Student: The target is an endonuclease domain-containing protein from Chryseobacterium: MIKKKRKLGILSEVLFWKQVRNRNFHHIDFDKQRIFGNYIVDFYVKSLGLVVEIDGESHDSKQEYDLERAKFLENLGLKIFRITDFDVKQNLSVAMNALENFIIEHWSS

The starting antibody Fv, numbered sequentially along each chain, is: VH: EVQLQQSGPELVKPGASVKISCKTSGYTSILDYMYWVKQSLGKSLEWIGGNNVKLGGTTYKQFFKGKATLTVDKSSSTAYMELRSLTSEDSAVYYCARNIRTKSGRDLFWGQGTSVTVSS VL: DIVMTQSQKFMSTSVGDRVSVTCKSSQNIGNNVAWYQQKPGQSPKALIYSASNRFSGVPDHFTGSGSGTDFTLTISNVQSADLAEYFCQQTLLLPETFGGGTKLEIK

Where does it sit?

Tutor: On the target's loop around R23, N24, H26 and H27, the helix carrying E100 and I104, and nearby L48 and W107. Every structure here, and every gain, loss or tie, is a computational estimate rather than a measurement.

Student: Heavy-chain T58 in CDR-H2 grazes target R23. What does T58L do?

Tutor: Predicted affinity is about the same, so the start remains the working design. The leucine forms a backbone hydrogen bond to R23, which needs no particular side chain.

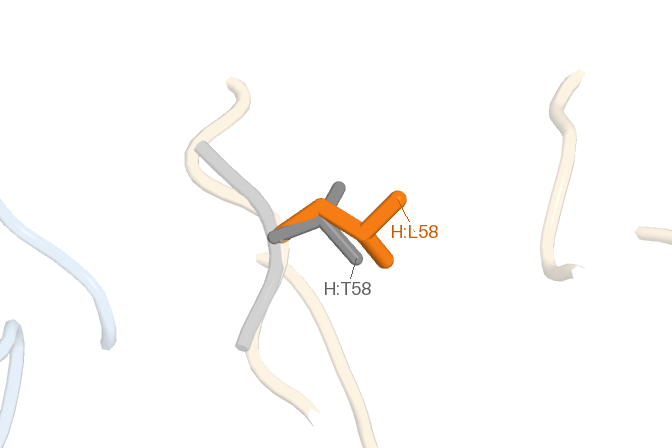
Heavy-chain T58L, old side chain gray and new orange; target residues, blue in other close-ups, are too distant to appear. Throughout, dashed lines are the polar contacts of just the one model drawn; a bond that most other predictions lack is treated as absent in the text.

Student: And heavy-chain N52K/K54Y/R106E? N52 hydrogen-bonds to target H26's backbone and lies against H27, K54 brushes target S109, and R106 salt-bridges to target E100.

Tutor: This mutant is a far poorer predicted binder, with no reliable pose. Glutamate facing E100 could be repelled, but no mutation is isolated.

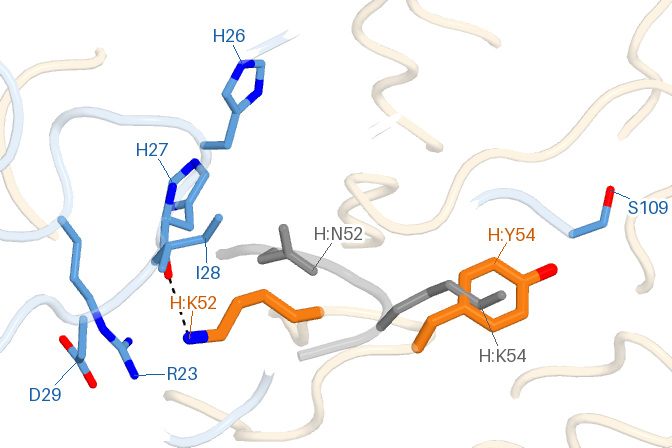
Heavy-chain N52K/K54Y near target H26, H27 and S109.

Student: Heavy-chain Y33W/N51Y/R106N? Y33 rests on target H26 and H27, N51 skims H27, and R106 pairs with E100.

Tutor: Predicted affinity falls steeply, and the antibody finds no clear placement. Crowding around H27 or the missing charge could be responsible.

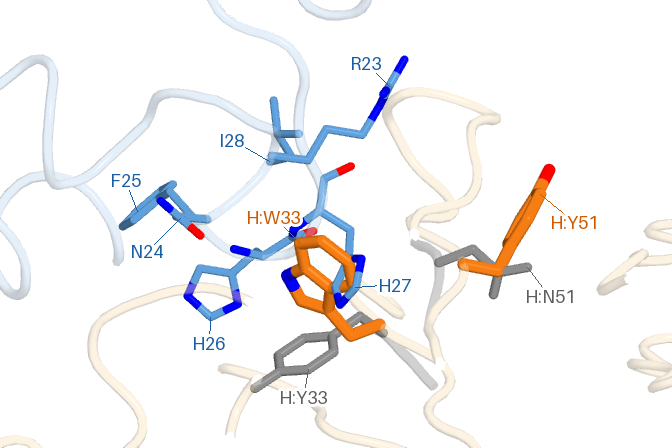
Heavy-chain Y33W/N51Y laid onto the working design's pose, near target H26 and H27.

Student: Light-chain L94 in CDR-L3 nestles against target R23, N24 and H27, with a backbone hydrogen bond to N24. What about L94A?

Tutor: Predicted affinity is lower. The hydrogen bond survives but the packing goes, suggesting that leucine's reach matters.

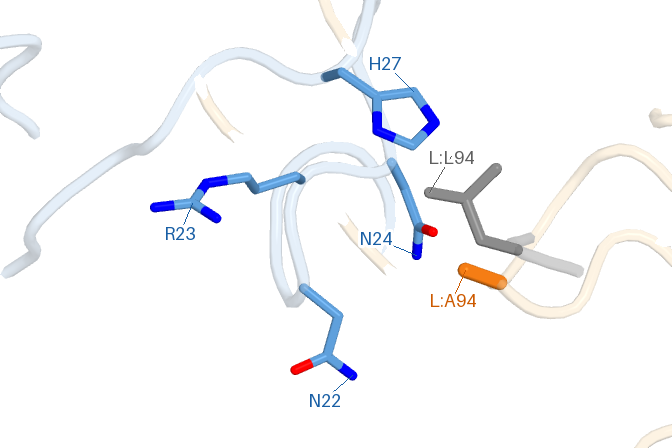
Light-chain L94A beside target R23, N24 and H27.

Student: Heavy-chain T58L with light-chain F55Q/L92S? T58 grazes target R23, F55 has no lasting contact, and L92 brushes target Q19 and N24.

Tutor: It is a far better predicted binder and becomes the working design. The essentially unchanged contacts don't explain why. T58L alone was neutral, which points to the light-chain mutations or the combination.

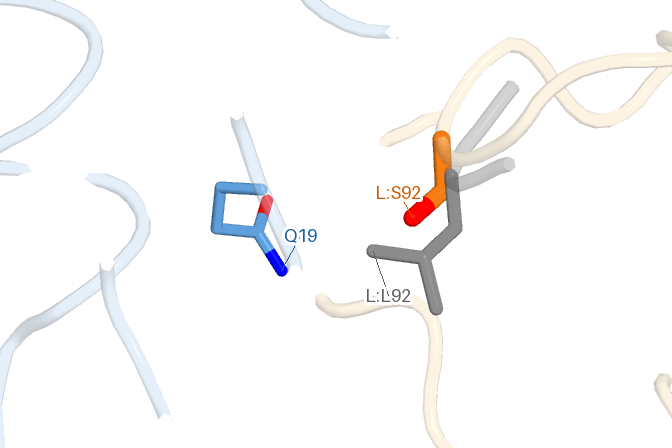
Light-chain L92S near target Q19.

Student: Heavy-chain N52V/L55Y with light-chain N32Y? N52 holds target H26 and H27, L55 lies against target I28 and L48, and N32 skims target Q19.

Tutor: Predicted affinity is much lower, and the pose is uncertain. Valine cannot make asparagine's side-chain hydrogen bond, though either tyrosine might also fit badly.

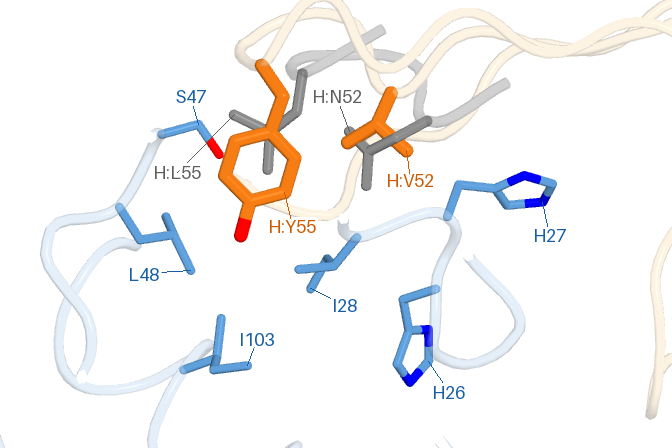
Heavy-chain N52V/L55Y near target H26, H27, I28 and L48.

Student: Heavy-chain V53 in CDR-H2 has no consistent target contact. How does V53I fare?

Tutor: Predicted affinity is higher, and the working design takes it on. Isoleucine makes no regular contact either, so any effect is probably indirect, perhaps through supporting the loop.

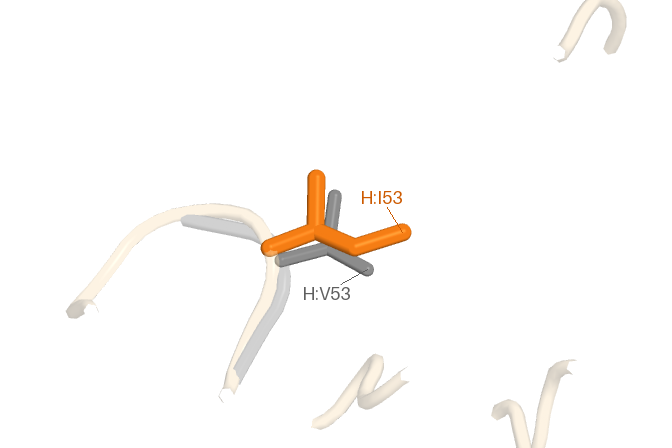
Heavy-chain V53I, with no target residue close enough to draw.

Student: Heavy-chain L31 in CDR-H1 sits among target H26, E100, I103 and I104. And L31Y?

Tutor: That makes a far poorer predicted binder, without a dependable pose. This partly hydrophobic niche between loop and helix seems to fit leucine but not a bulky ring with a hydroxyl.

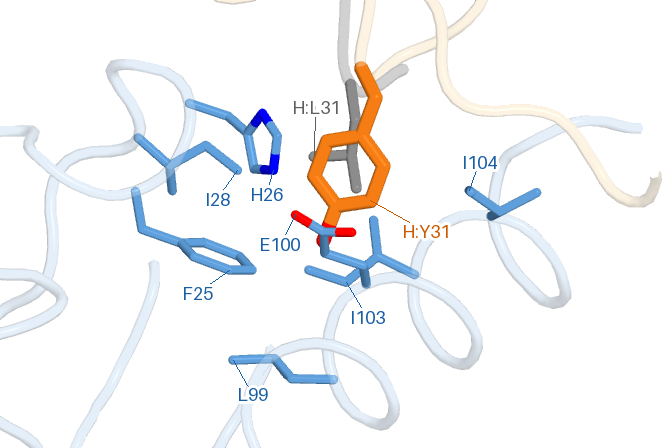
Heavy-chain L31Y among target H26, E100, I103 and I104.

Student: Heavy-chain L31A/Y33T/G57A? L31 fills that niche, Y33 rests on target H26 and H27, and G57 makes a backbone hydrogen bond to H27.

Tutor: Predicted affinity drops sharply, and the pose changes. A31 only grazes H27, T33 brushes target S47, and A57 meets target W107. Shrinking two packing side chains may undo the original fit.

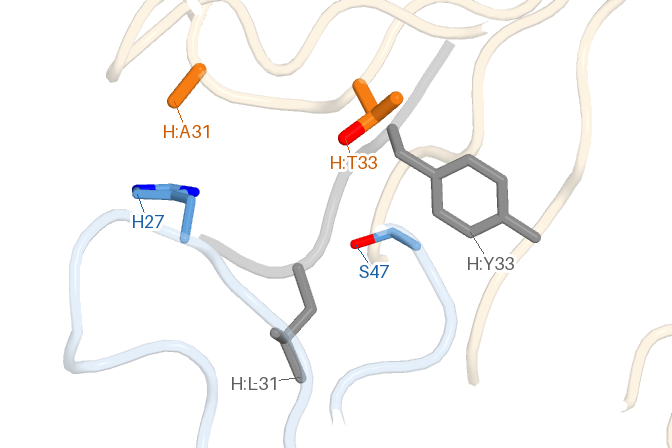
Heavy-chain L31A/Y33T near target H27 and S47, with the old binder laid onto the new pose.

Student: Heavy-chain I30V/L31K with light-chain N31K? I30 contacts target L48, I103 and W107, L31 occupies its niche, and N31 skims target S93.

Tutor: The mutant is a much poorer predicted binder, with no convincing placement. Burying lysine beside the target's isoleucines could be costly, though the other mutations may contribute.

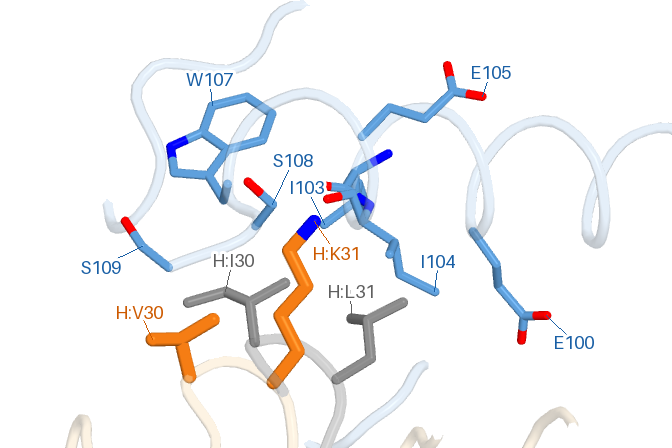
Heavy-chain I30V/L31K laid onto the working design's pose, near target I103, I104 and W107.

Student: What about light-chain N31D, at that faint CDR-L1 contact with target S93?

Tutor: Predicted affinity is lower. Aspartate brushes S93 just as asparagine does, so the contacts offer no explanation.

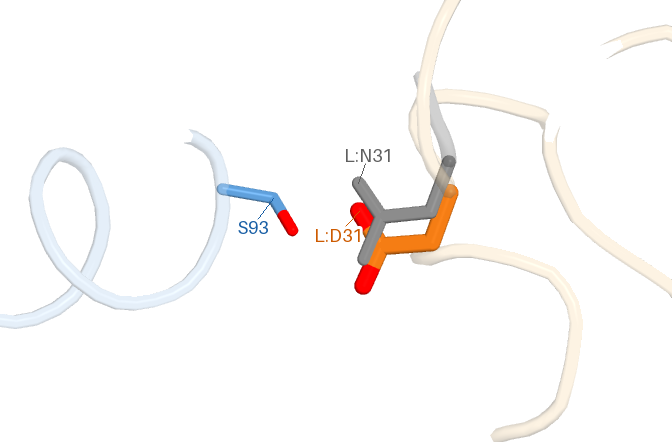
Light-chain N31D beside target S93.

Student: Heavy-chain N51K/G56D/G57N? N51 and G56 skim target H27, and G57 hydrogen-bonds to it.

Tutor: It is a far poorer predicted binder. K51 still skims H27, D56 loses contact, and N57 meets target R23 and bonds to H27's backbone. Despite small gains elsewhere, heavy-chain G50 loses its H27 bond, and heavy-chain I30 leaves target I103 and W107. Replacing flexible glycines may distort CDR-H2.

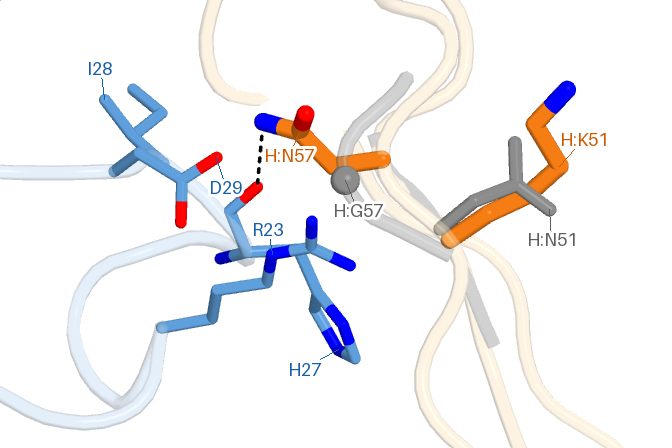
Heavy-chain N51K/G57N near target R23 and H27.

Student: Heavy-chain L31Q/G50T with light-chain N31Y? L31 is in its niche, G50 has a backbone hydrogen bond to target H27, and N31 brushes target S93.

Tutor: Predicted affinity is far lower, and no trustworthy pose emerges. Glutamine may be too polar for the niche, or threonine may crowd H27.

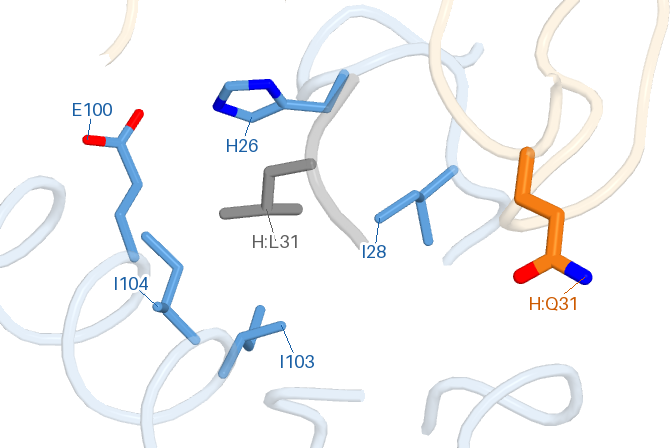
Heavy-chain L31Q laid onto the working design's pose, near target H26, E100, I103 and I104.

Student: Heavy-chain Y33I/L108D with light-chain L93I? Y33 rests on target H26 and H27, L108 has no lasting contact, and L93 lies against target N24.

Tutor: This is a better predicted binder, and all three mutations enter the working design. Both isoleucines keep their predecessors' contacts, and D108 stays off the target. Position 33 apparently needs no aromatic ring, but the contacts don't reveal the source of the gain.

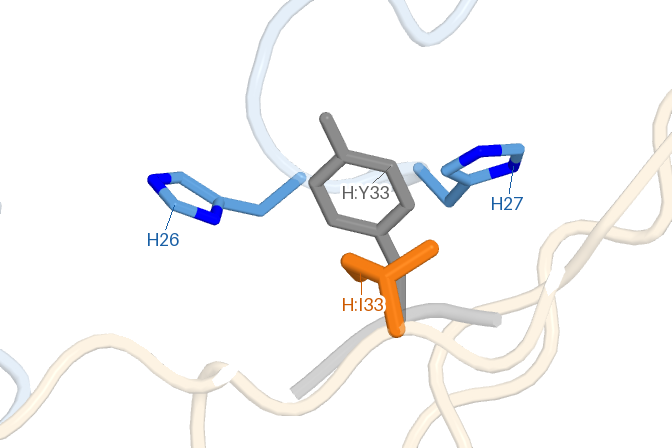
Heavy-chain Y33I against target H26 and H27.

Student: With heavy-chain I33 now against target H26 and H27, what does I33A do?

Tutor: Predicted affinity is much lower. Alanine only grazes H27, and heavy-chain R101 picks up contact with H26. The histidines seem to need a substantial side chain to rest on, as tyrosine and isoleucine provide.

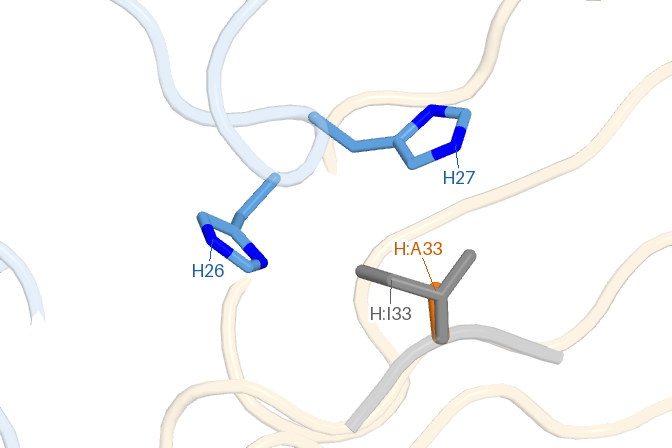
Heavy-chain I33A beside target H26 and H27.

Student: Heavy-chain I33A/N52W/T102D? I33 touches both histidines, N52 bonds to target H26's backbone, and T102 skims target I104.

Tutor: It is a far poorer predicted binder, and its placement is unresolved. I33A is already costly alone, so this says little about the other two.

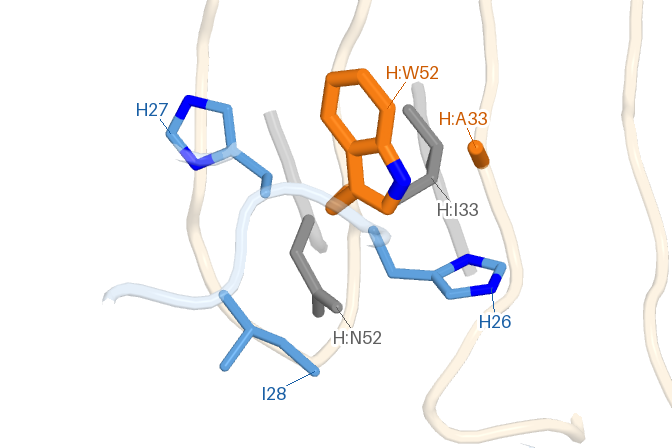
Heavy-chain I33A/N52W near target H26, H27 and I28.

Student: And heavy-chain G57K, where glycine has its backbone hydrogen bond to target H27?

Tutor: Predicted affinity is lower. Lysine leans on target R23 and salt-bridges to target D29, but the H27 bond disappears. Glycine may permit a backbone shape worth more than the new contacts.

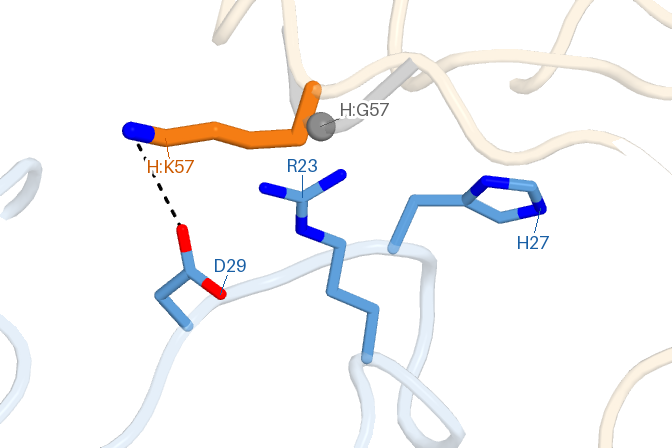
Heavy-chain G57K near target R23, H27 and D29.

Student: Heavy-chain N52Q/R101Q with light-chain I93L? N52 bonds to target H26, and I93 touches target N24. R101 in CDR-H3 hydrogen-bonds to target N97 and N101, lies along E100 and I104, and salt-bridges to E100.

Tutor: The result is a much poorer predicted binder. Q52 touches H27 without the H26 bond, Q101 keeps only its packing, and L93 still meets N24. Heavy-chain G57 also loses its H27 bond, while heavy-chain L55 gains target S47. The lost polar contacts probably matter, though their shares cannot be separated.

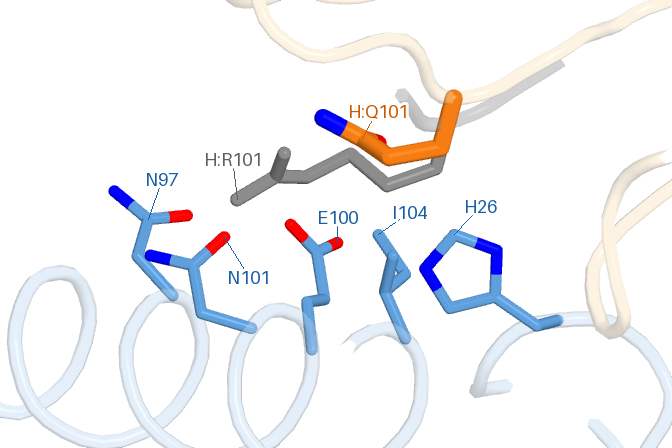
Heavy-chain R101Q near target N97, E100, N101 and I104.

Student: Which design is best overall?

Tutor: The one carrying heavy-chain Y33I/V53I/T58L/L108D and light-chain F55Q/L92S/L93I. It is a far better predicted binder than the start, with a confidently modelled interface: VH: EVQLQQSGPELVKPGASVKISCKTSGYTSILDIMYWVKQSLGKSLEWIGGNNIKLGGLTYKQFFKGKATLTVDKSSSTAYMELRSLTSEDSAVYYCARNIRTKSGRDDFWGQGTSVTVSS VL: DIVMTQSQKFMSTSVGDRVSVTCKSSQNIGNNVAWYQQKPGQSPKALIYSASNRQSGVPDHFTGSGSGTDFTLTISNVQSADLAEYFCQQTSILPETFGGGTKLEIK

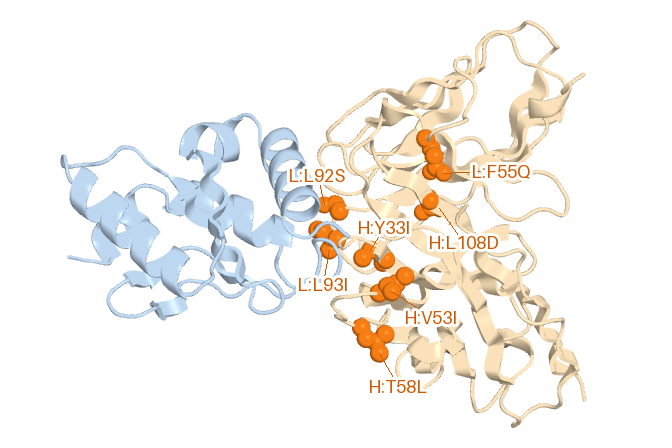
The final complex, target pale blue and binder pale orange, with side chains that differ from the start as orange spheres.

Student: So what does this target want?

Tutor: The predictions favor well-fitted hydrophobic side chains: heavy-chain L31 between the target's loop and helix, heavy-chain I33 on target H26 and H27, and light-chain L94 against target R23, N24 and H27. They also favor heavy-chain G57, whose backbone bonds to H27.

With less direct evidence, they favor keeping heavy-chain I30 and L55 on the hydrophobic patch around target L48, heavy-chain G50 and N52 bonded to the histidine loop, and positive heavy-chain R101 and R106 facing target E100.

They disfavor alanine at heavy-chain 33 or light-chain 94, tyrosine at heavy-chain 31, lysine at heavy-chain 57 and aspartate at light-chain 31. The predicted gains come from mutants that preserve the central contacts while changing residues at or beyond the interface's edge.